The target was a DUF7718 domain-containing protein from a Chloroflexota bacterium, or possibly a single domain of it. Its binding site spanned β-strands, a short loop and an adjoining helical surface, and mixed hydrophobic side chains with charged ones. The binder was a 64-residue minibinder with three helices. All structures and binding outcomes described here were computed, and none was measured in an assay.

Target sequence: MKSSREPRRSERFVMTLTLDDEILVHLQRESGAVVKFSVQYRARIRGEWRPIVRFDTAHQHAHKDVCYPDGTQETQELELDNYGIALTHALRDVKMQWEFYRERYERWQNGT

Starting binder sequence: QEVLFSREELLRMARQLGGENARTALRLVRAARSPEEAQRWFMAFFVGGPPGLSPEVREVLRRL

Predicted structure:
């Protein structure tokens, strides 16, 4: 844990799925409510760590970004009414589907 | 299946929260009697946090 120098705290953790796959989570709470979060699935592909899928609240809304090997992203808005529910959804989605996301990313890559 | 994280995974996640949150999450996961219960308590605490804890988590913490 890093030293806290501010009244509010960011929390973060990494969940290792395999030697080549991980989930990165950041979140901030205010008065017990999630006010900001990021959940990212990353994979090591051809020796480099690549973002594959990211859920976050960057634009004051929960959304999902699907990342492609050429650096482009496809964004899907999530119609979820609070960030706690959205965070839970993101974790469930990635934990259940990361192999599918990796396979899709790799097929895009191999299409060249 | 509704159980997404093993007890071991939940313990590793809890340790990374830092400070009082890590202590509380660890107590909840260790006190649980099943993987389903551990995940339920961890997620309720992780998402809600104090003071927004669910009634179930509050009762568990009161007993510990």
């Amino acid at each position: 844990m890093k030293s806290s120098r501010e009244p509010r705290r960011s929390e973060r953790f990494v969940m290792t799925l395999t030697l080549d796959d991980e989930i990165l989570v950041h979140l901030q709470r205010e008065s017990g409510a999630v006010v900001k979060f990021s959940v990212q699935y990353r994979a090591r592909i051809r020796g480099e760590w690549r973002p594959i899928v990211r859920f976050d609240t960057a634009h004051q809304h929960a959304h999902k970004d699907v990342c492609y090997p050429d650096g482009t992203q496809e964004t899907q808005e999530l119609e979820l009414d609070n960030y706690g529910i959205a965070l839970t959804h993101a974790l469930r989605d990635v934990k259940m589907q990361w192999e599918f996301y990796r396979e899709r990313y790799e097929r895009w890559q191999n299409g060249t | 299946q509704e159980v997404l994280f093993s007890r071991e995974e939940l313990l590793r996640m809890a340790r990374q929260l830092g400070g009082e949150n890590a202590r509380t999450a660890l107590r909840l996961v260790r006190a649980a009697r099943s993987p389903e219960e551990a995940q339920r308590w961890f997620m309720a605490f992780f998402v809600g946090g104090p003071p927004g804890l669910s009634p179930e988590v509050r009762e568990v913490l009161r007993r510990l």

The target's strands contributed S10 through M15, L27, R29 and V34 to the site, and its loop contributed S31 and G32. The helical surface carried G84, L87, T88, L91, R92, K95 and M96. Each mutant was made from, and compared with, the best binder so far, called the working design.

## Mutant 1: E9P and F45M

The E9P/F45M mutant was predicted to bind less avidly than the working design. Binder E9, in the first helix, had formed a salt bridge with target K95, while F45, in the third, only grazed target R29. The mutant could not be placed reliably on the target. Proline lacks the charge and tends to disrupt helices, but the two substitutions could not be judged separately.

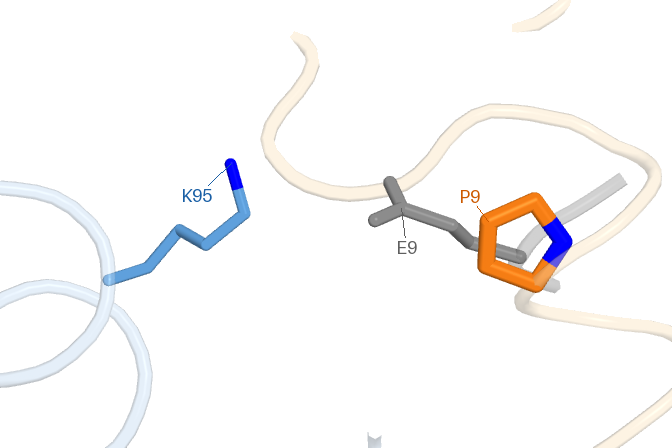
E9P near target K95, with the old side chain in gray, the new one in orange and target residues in blue. In every panel, a dashed line is a polar contact in that particular model; only those that persist from model to model count as bonds in the text.

## Mutant 2: F5D and Q16M

With F5D and Q16M, the binder's predicted hold became far looser. F5, in the binder's N-terminal loop, had rested against target M15 and K95. Q16, in the first helix, had lain against target F13 and V14 and hydrogen-bonded to the V14 backbone. No dependable binding geometry emerged. Putting a charge in place of an aromatic ring and removing a hydrogen-bonding amide were both plausible causes.

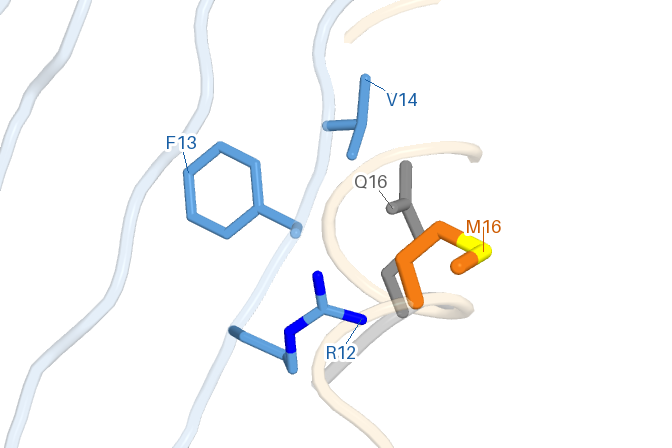
Q16M beside target R12, F13 and V14, with the mutant laid onto the earlier design's pose.

## Mutant 3: F46Y

Relative to the working design, F46Y weakened the predicted association. Binder F46, in the third helix, had sat against target F13, L27 and L87, with its backbone hydrogen-bonded to R29. The mutant's position on the target was uncertain, but the result suggested that this hydrophobic patch had little room or use for an added hydroxyl.

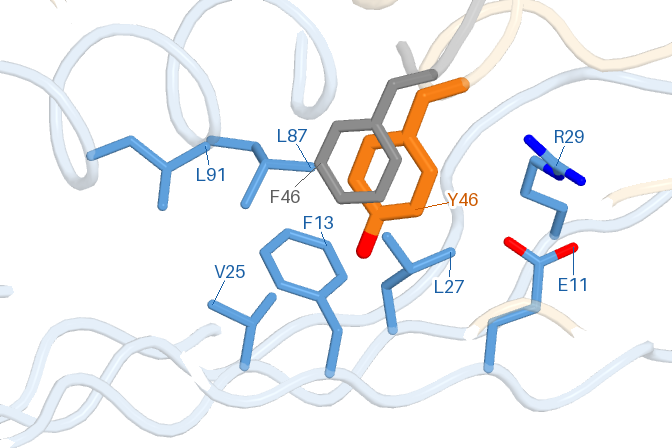
F46Y among target residues including F13, L27, R29 and L87.

## Mutant 4: F46H

The modelled interface with F46H was poorer than that of the working design. Again, no reliable binding arrangement was found. Histidine is smaller than phenylalanine but has two ring nitrogens that need polar partners, which target F13, L27 and L87 were probably ill suited to supply.

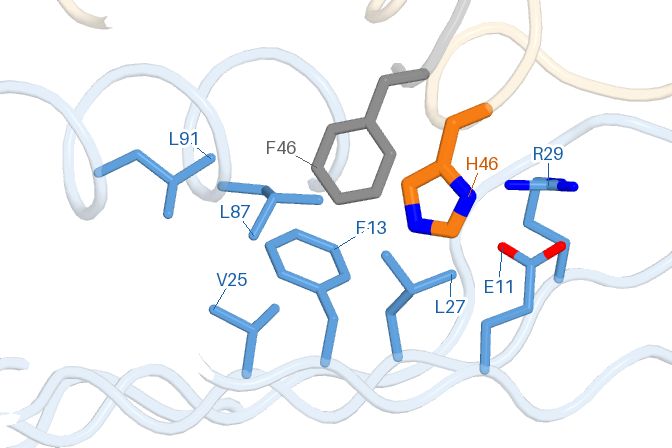
F46H among target residues including F13, L27, R29 and L87.

## Mutant 5: E9W

The E9W mutant was expected to bind less avidly than the working design. Tryptophan could not reproduce the salt bridge from binder E9 to target K95, and it brought a large ring to the first helix. Without a trustworthy model of the complex, lost charge could not be distinguished from added bulk.

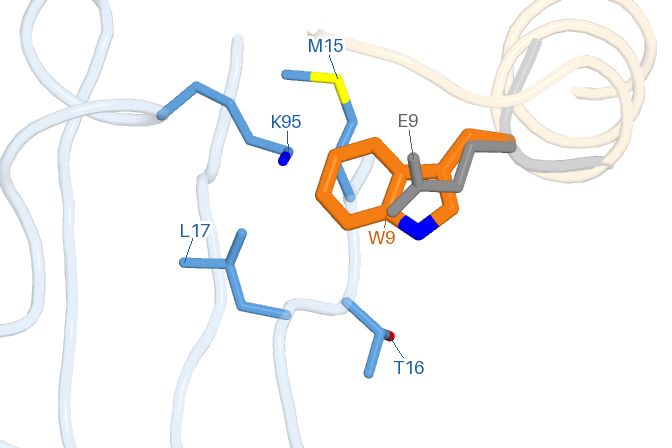
E9W near target M15, T16, L17 and K95.

## Mutant 6: F46L

F46L made the predicted hold far tighter, and the mutant became the working design. Leucine kept the contacts with target F13, L27 and L87 and the backbone hydrogen bond to R29. Elsewhere, binder N21 settled against target E11, and the backbone of binder F45 gained a hydrogen bond to R29. Alongside the tyrosine and histidine results, this suggested that the patch suited a wholly nonpolar side chain, and that leucine fitted it more easily than a rigid ring.

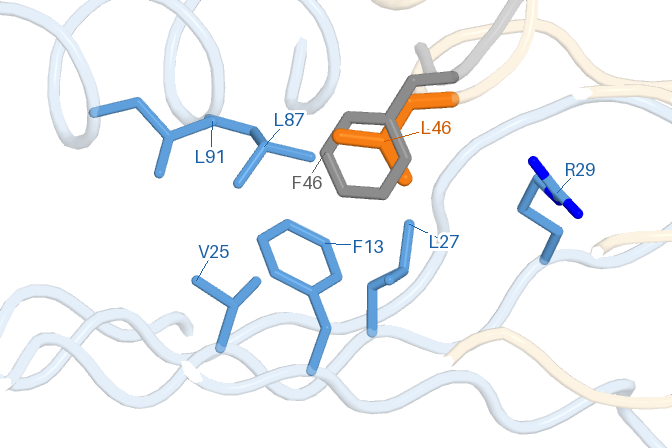
F46L among target residues including F13, L27, R29 and L87.

## Mutant 7: Q16T

Q16T greatly weakened the computed association. Threonine still touched target F13 but lost both the packing against V14 and the hydrogen bond to its backbone. A new contact between binder E9 and target M15 did not compensate. Threonine is also β-branched and poorly suited to helices, so the cost may have come from the residue introduced as well as from the contacts lost.

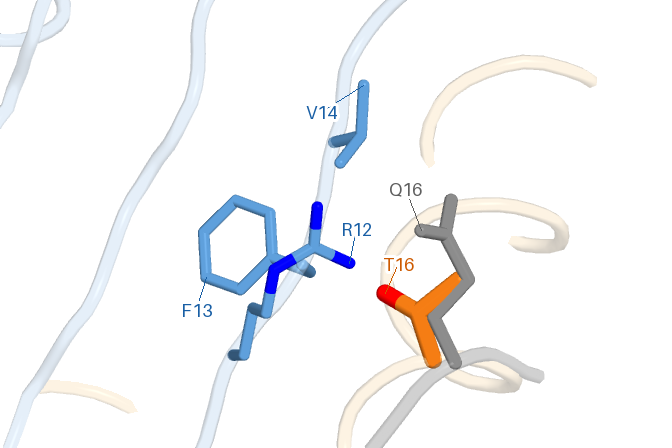
Q16T beside target R12, F13 and V14.

## Mutant 8: Q16D and N21E

The predicted interface with Q16D and N21E was far poorer than that of the working design. D16 retained only the contact with target F13. N21, in the binder's second helix, had hydrogen-bonded to target E11; glutamate instead formed salt bridges with target R9 and R29 while bringing its negative charge close to E11. Binder L46 also lost target L87, and binder P51 lost target S31. Charge repulsion and aspartate's low helix propensity could each have contributed.

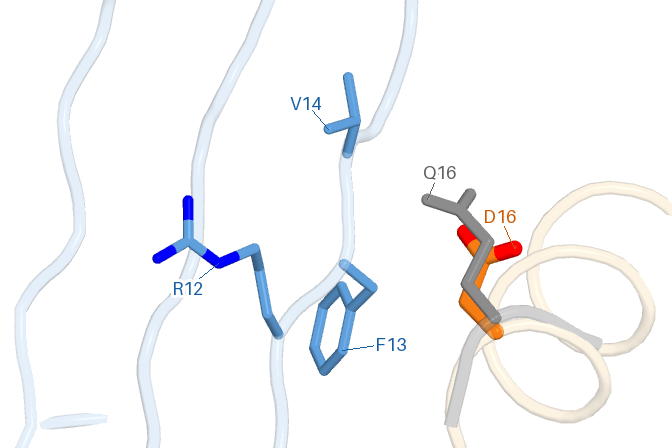
Q16D beside target R12, F13 and V14.

## Mutant 9: G18S

The G18S mutant was predicted to bind more avidly and became the working design. Glycine, in the loop after the binder's first helix, had made no lasting contact. Serine hydrogen-bonded to target E11 through both its backbone and its side chain. These bonds apparently outweighed the loss of packing between binder N21, L46 and P51 and target E11, L87 and S31, respectively. A small hydroxyl donor is a natural partner for a carboxylate.

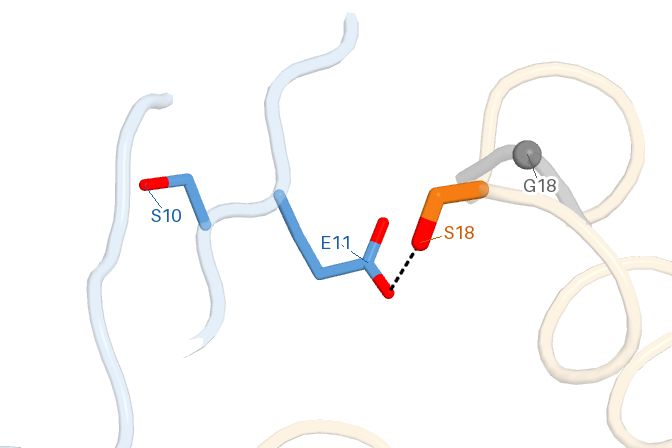
G18S beside target S10 and E11.

## Mutant 10: E9Q

E9Q left the predicted hold neither tighter nor looser, and was not retained. The salt bridge to target K95 disappeared, and glutamine only brushed M15 and K95. The charge at binder position 9 therefore seemed dispensable when size and polarity were preserved, which pointed to bulk as the likelier problem with tryptophan.

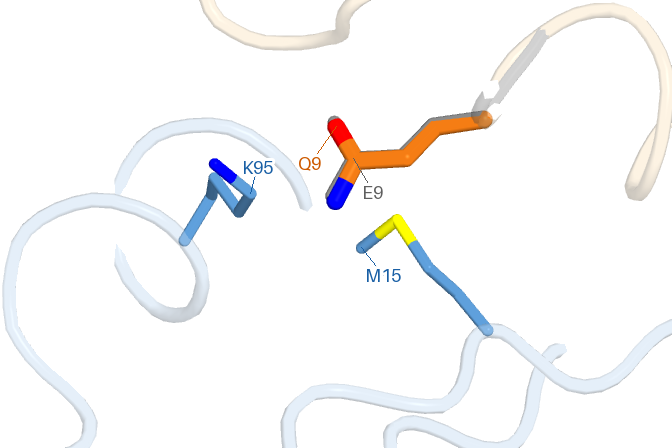
E9Q near target M15 and K95.

## Mutant 11: Q16A

Q16A did not appreciably alter the predicted association, and glutamine was kept. Like threonine and aspartate, alanine touched target F13 but lost V14. Here, however, binder G49 gained a hydrogen bond between its backbone and that of target G32, and binder P51 regained target S31. The V14 hydrogen bond was thus not essential in this design. Alanine's preference for helices may explain why it was tolerated, although the new contacts or the presence of S18 could also have helped.

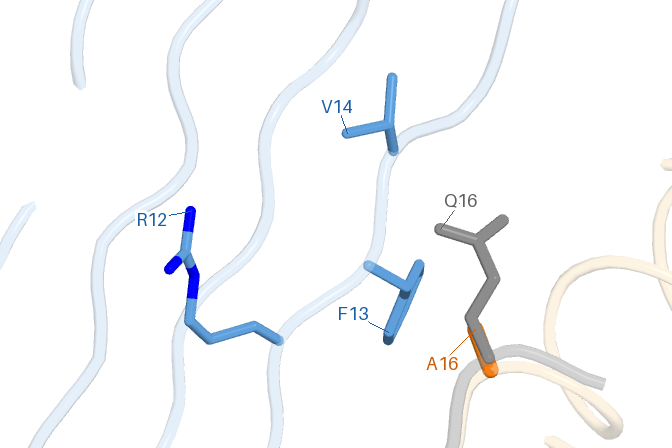
Q16A beside target R12, F13 and V14.

## Mutant 12: E9V and L46A

With E9V and L46A, the modelled interface was far poorer than that of the working design, and the binder had no well-defined position. Valine could not pair with target K95, and alanine was probably too short to fill the space against target F13 and L27. The earlier gain from leucine made its removal a likely cause, but a β-branched valine in the first helix may also have been costly.

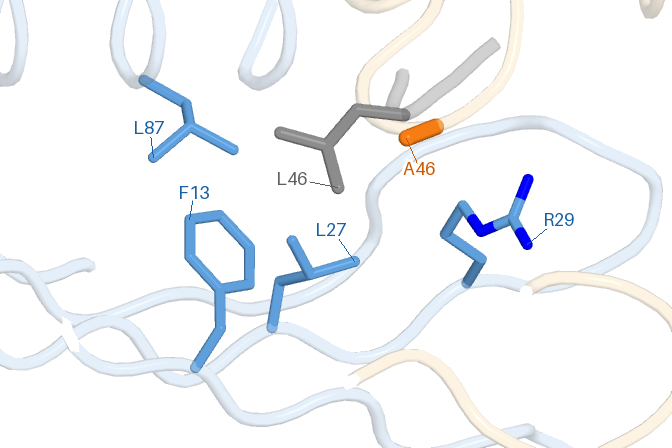
L46A among target F13, L27, R29 and L87.

## Mutant 13: N21D

The N21D mutant was expected to bind about as well as the working design, and was not carried forward. Aspartate gave up the hydrogen bond to target E11 and placed a like charge near it, but gained a salt bridge with target R29. Between an acidic and a basic neighbor, the gain and the penalty appeared to cancel.

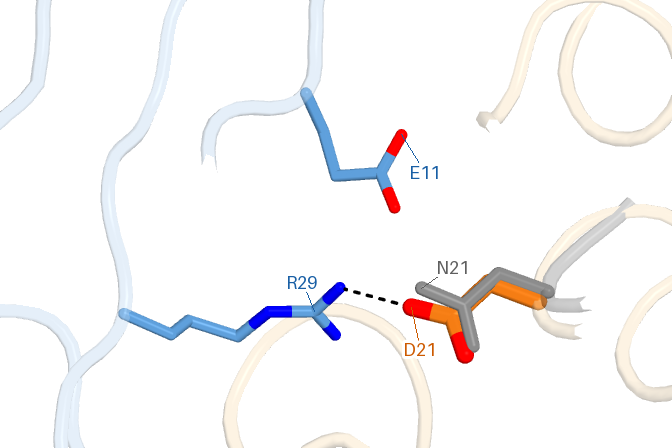
N21D near target E11 and R29.

## Mutant 14: E2Q

E2Q had no clear effect on the predicted hold, and glutamate was kept. Binder E2, in the N-terminal loop, had formed a salt bridge with target R92, whereas glutamine only skimmed R92 and M96. The backbone bond from binder F45 to target R29 was also lost. An ion pair so near the end of the chain probably contributed little.

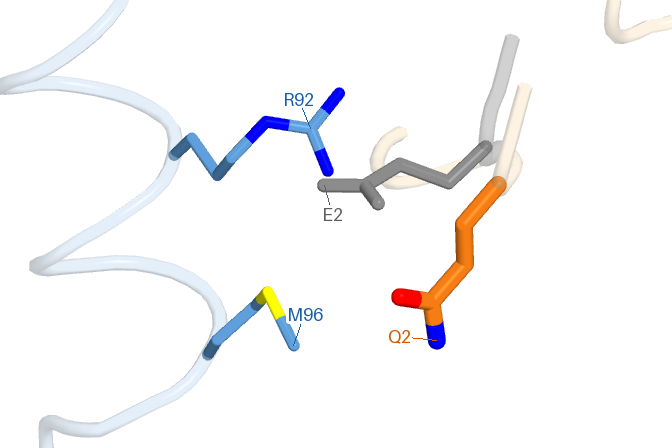
E2Q near target R92 and M96.

## Mutant 15: Q39E and P51E

Together, Q39E and P51E strengthened the predicted association, and the mutant became the working design. Q39, in the binder's third helix, had lacked a stable partner, but E39 formed a salt bridge with target R92. In the following loop, E51 made only glancing contact with target S31 and G32, as proline had.

Other contacts shifted too. Binder E2 bonded to target R92 through its backbone, binder F5 moved from target M15 to L91, and binder E9 met M15. Binder M43 lost target T88, and binder F45 lost its backbone bond to target R29. The new salt bridge was the most evident explanation, but neither substitution was tested alone.

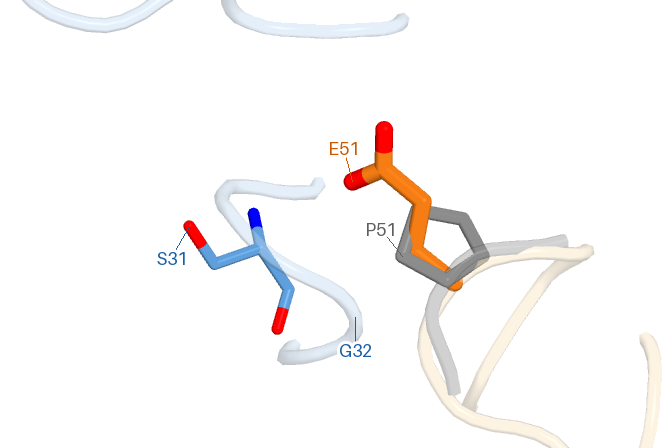
P51E beside target S31 and G32.

## Mutant 16: E2K

The predicted interface with E2K was about equal to that of the working design, which was left unchanged. Lysine preserved the backbone hydrogen bond to target R92. Because that bond did not involve the side chain, binder position 2 could apparently tolerate even a reversal of charge.

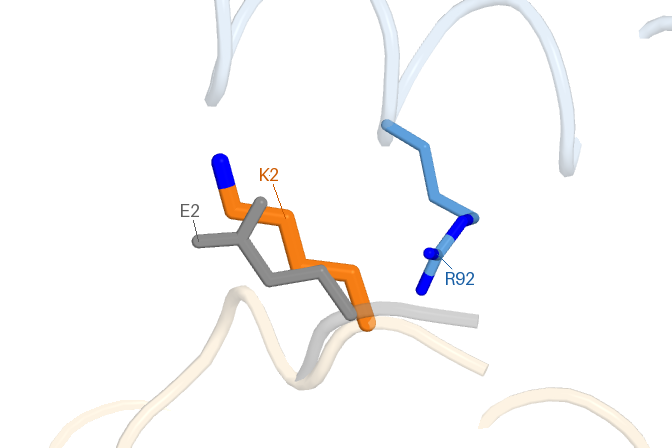
E2K beside target R92.

## Mutant 17: E9R

The E9R mutant was predicted to bind far less avidly than the working design. Arginine lost the salt bridge with target K95 and the packing against M15, and instead hydrogen-bonded to the backbone of target T16. Binder F5 slid from target L91 back to M15, and the backbone bonds from binder E2 and V47 to target R92 and R29, respectively, were lost. Since neutral glutamine had been tolerated, the likely cause was a long, positive side chain near K95 that unsettled the surrounding contacts.

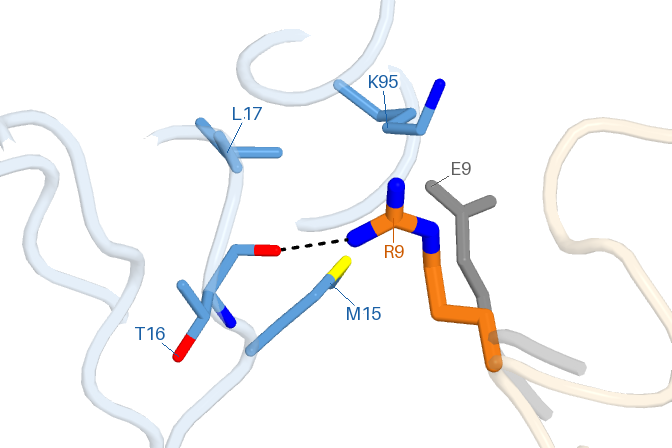
E9R near target M15, T16, L17 and K95.

## The final design and the target's preferences

The best design overall was mutant 15, which carried G18S, Q39E, F46L and P51E. It was predicted to bind far better than the starting binder, and its interface was modelled with confidence.

Final binder sequence: QEVLFSREELLRMARQLSGENARTALRLVRAARSPEEAERWFMAFLVGGPEGLSPEVREVLRRL

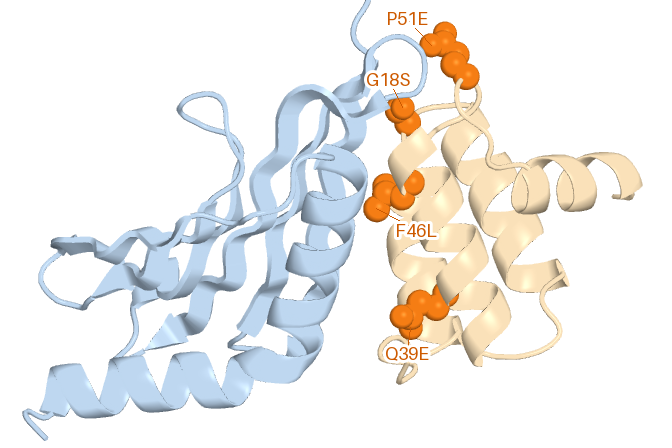
The whole final complex, with the target in pale blue, the binder in pale orange and the side chains that differ from the start as orange spheres.

The predictions favored a hydrophobic center, with leucine at binder position 46 against target F13 and L27. Aromatic residues there fared worse, and alanine was probably too small. Binder M13 covered target F13 and M15, while binder L4, F5 and M43 lay along the helical surface from target L91 to M96, although none of these four was varied alone.

Around that center, the predictions favored serine at binder position 18 to hydrogen-bond with target E11 and, less certainly, glutamate at 39 to pair with target R92. Position 9, facing target K95, accepted glutamate or glutamine, and position 16, beside target F13 and V14, accepted glutamine or alanine. Positions 2 and 21 tolerated changes of charge. The choices to avoid were a polar ring at 46, a bulky or positive side chain at 9, and threonine, or probably another poor helix former, at 16.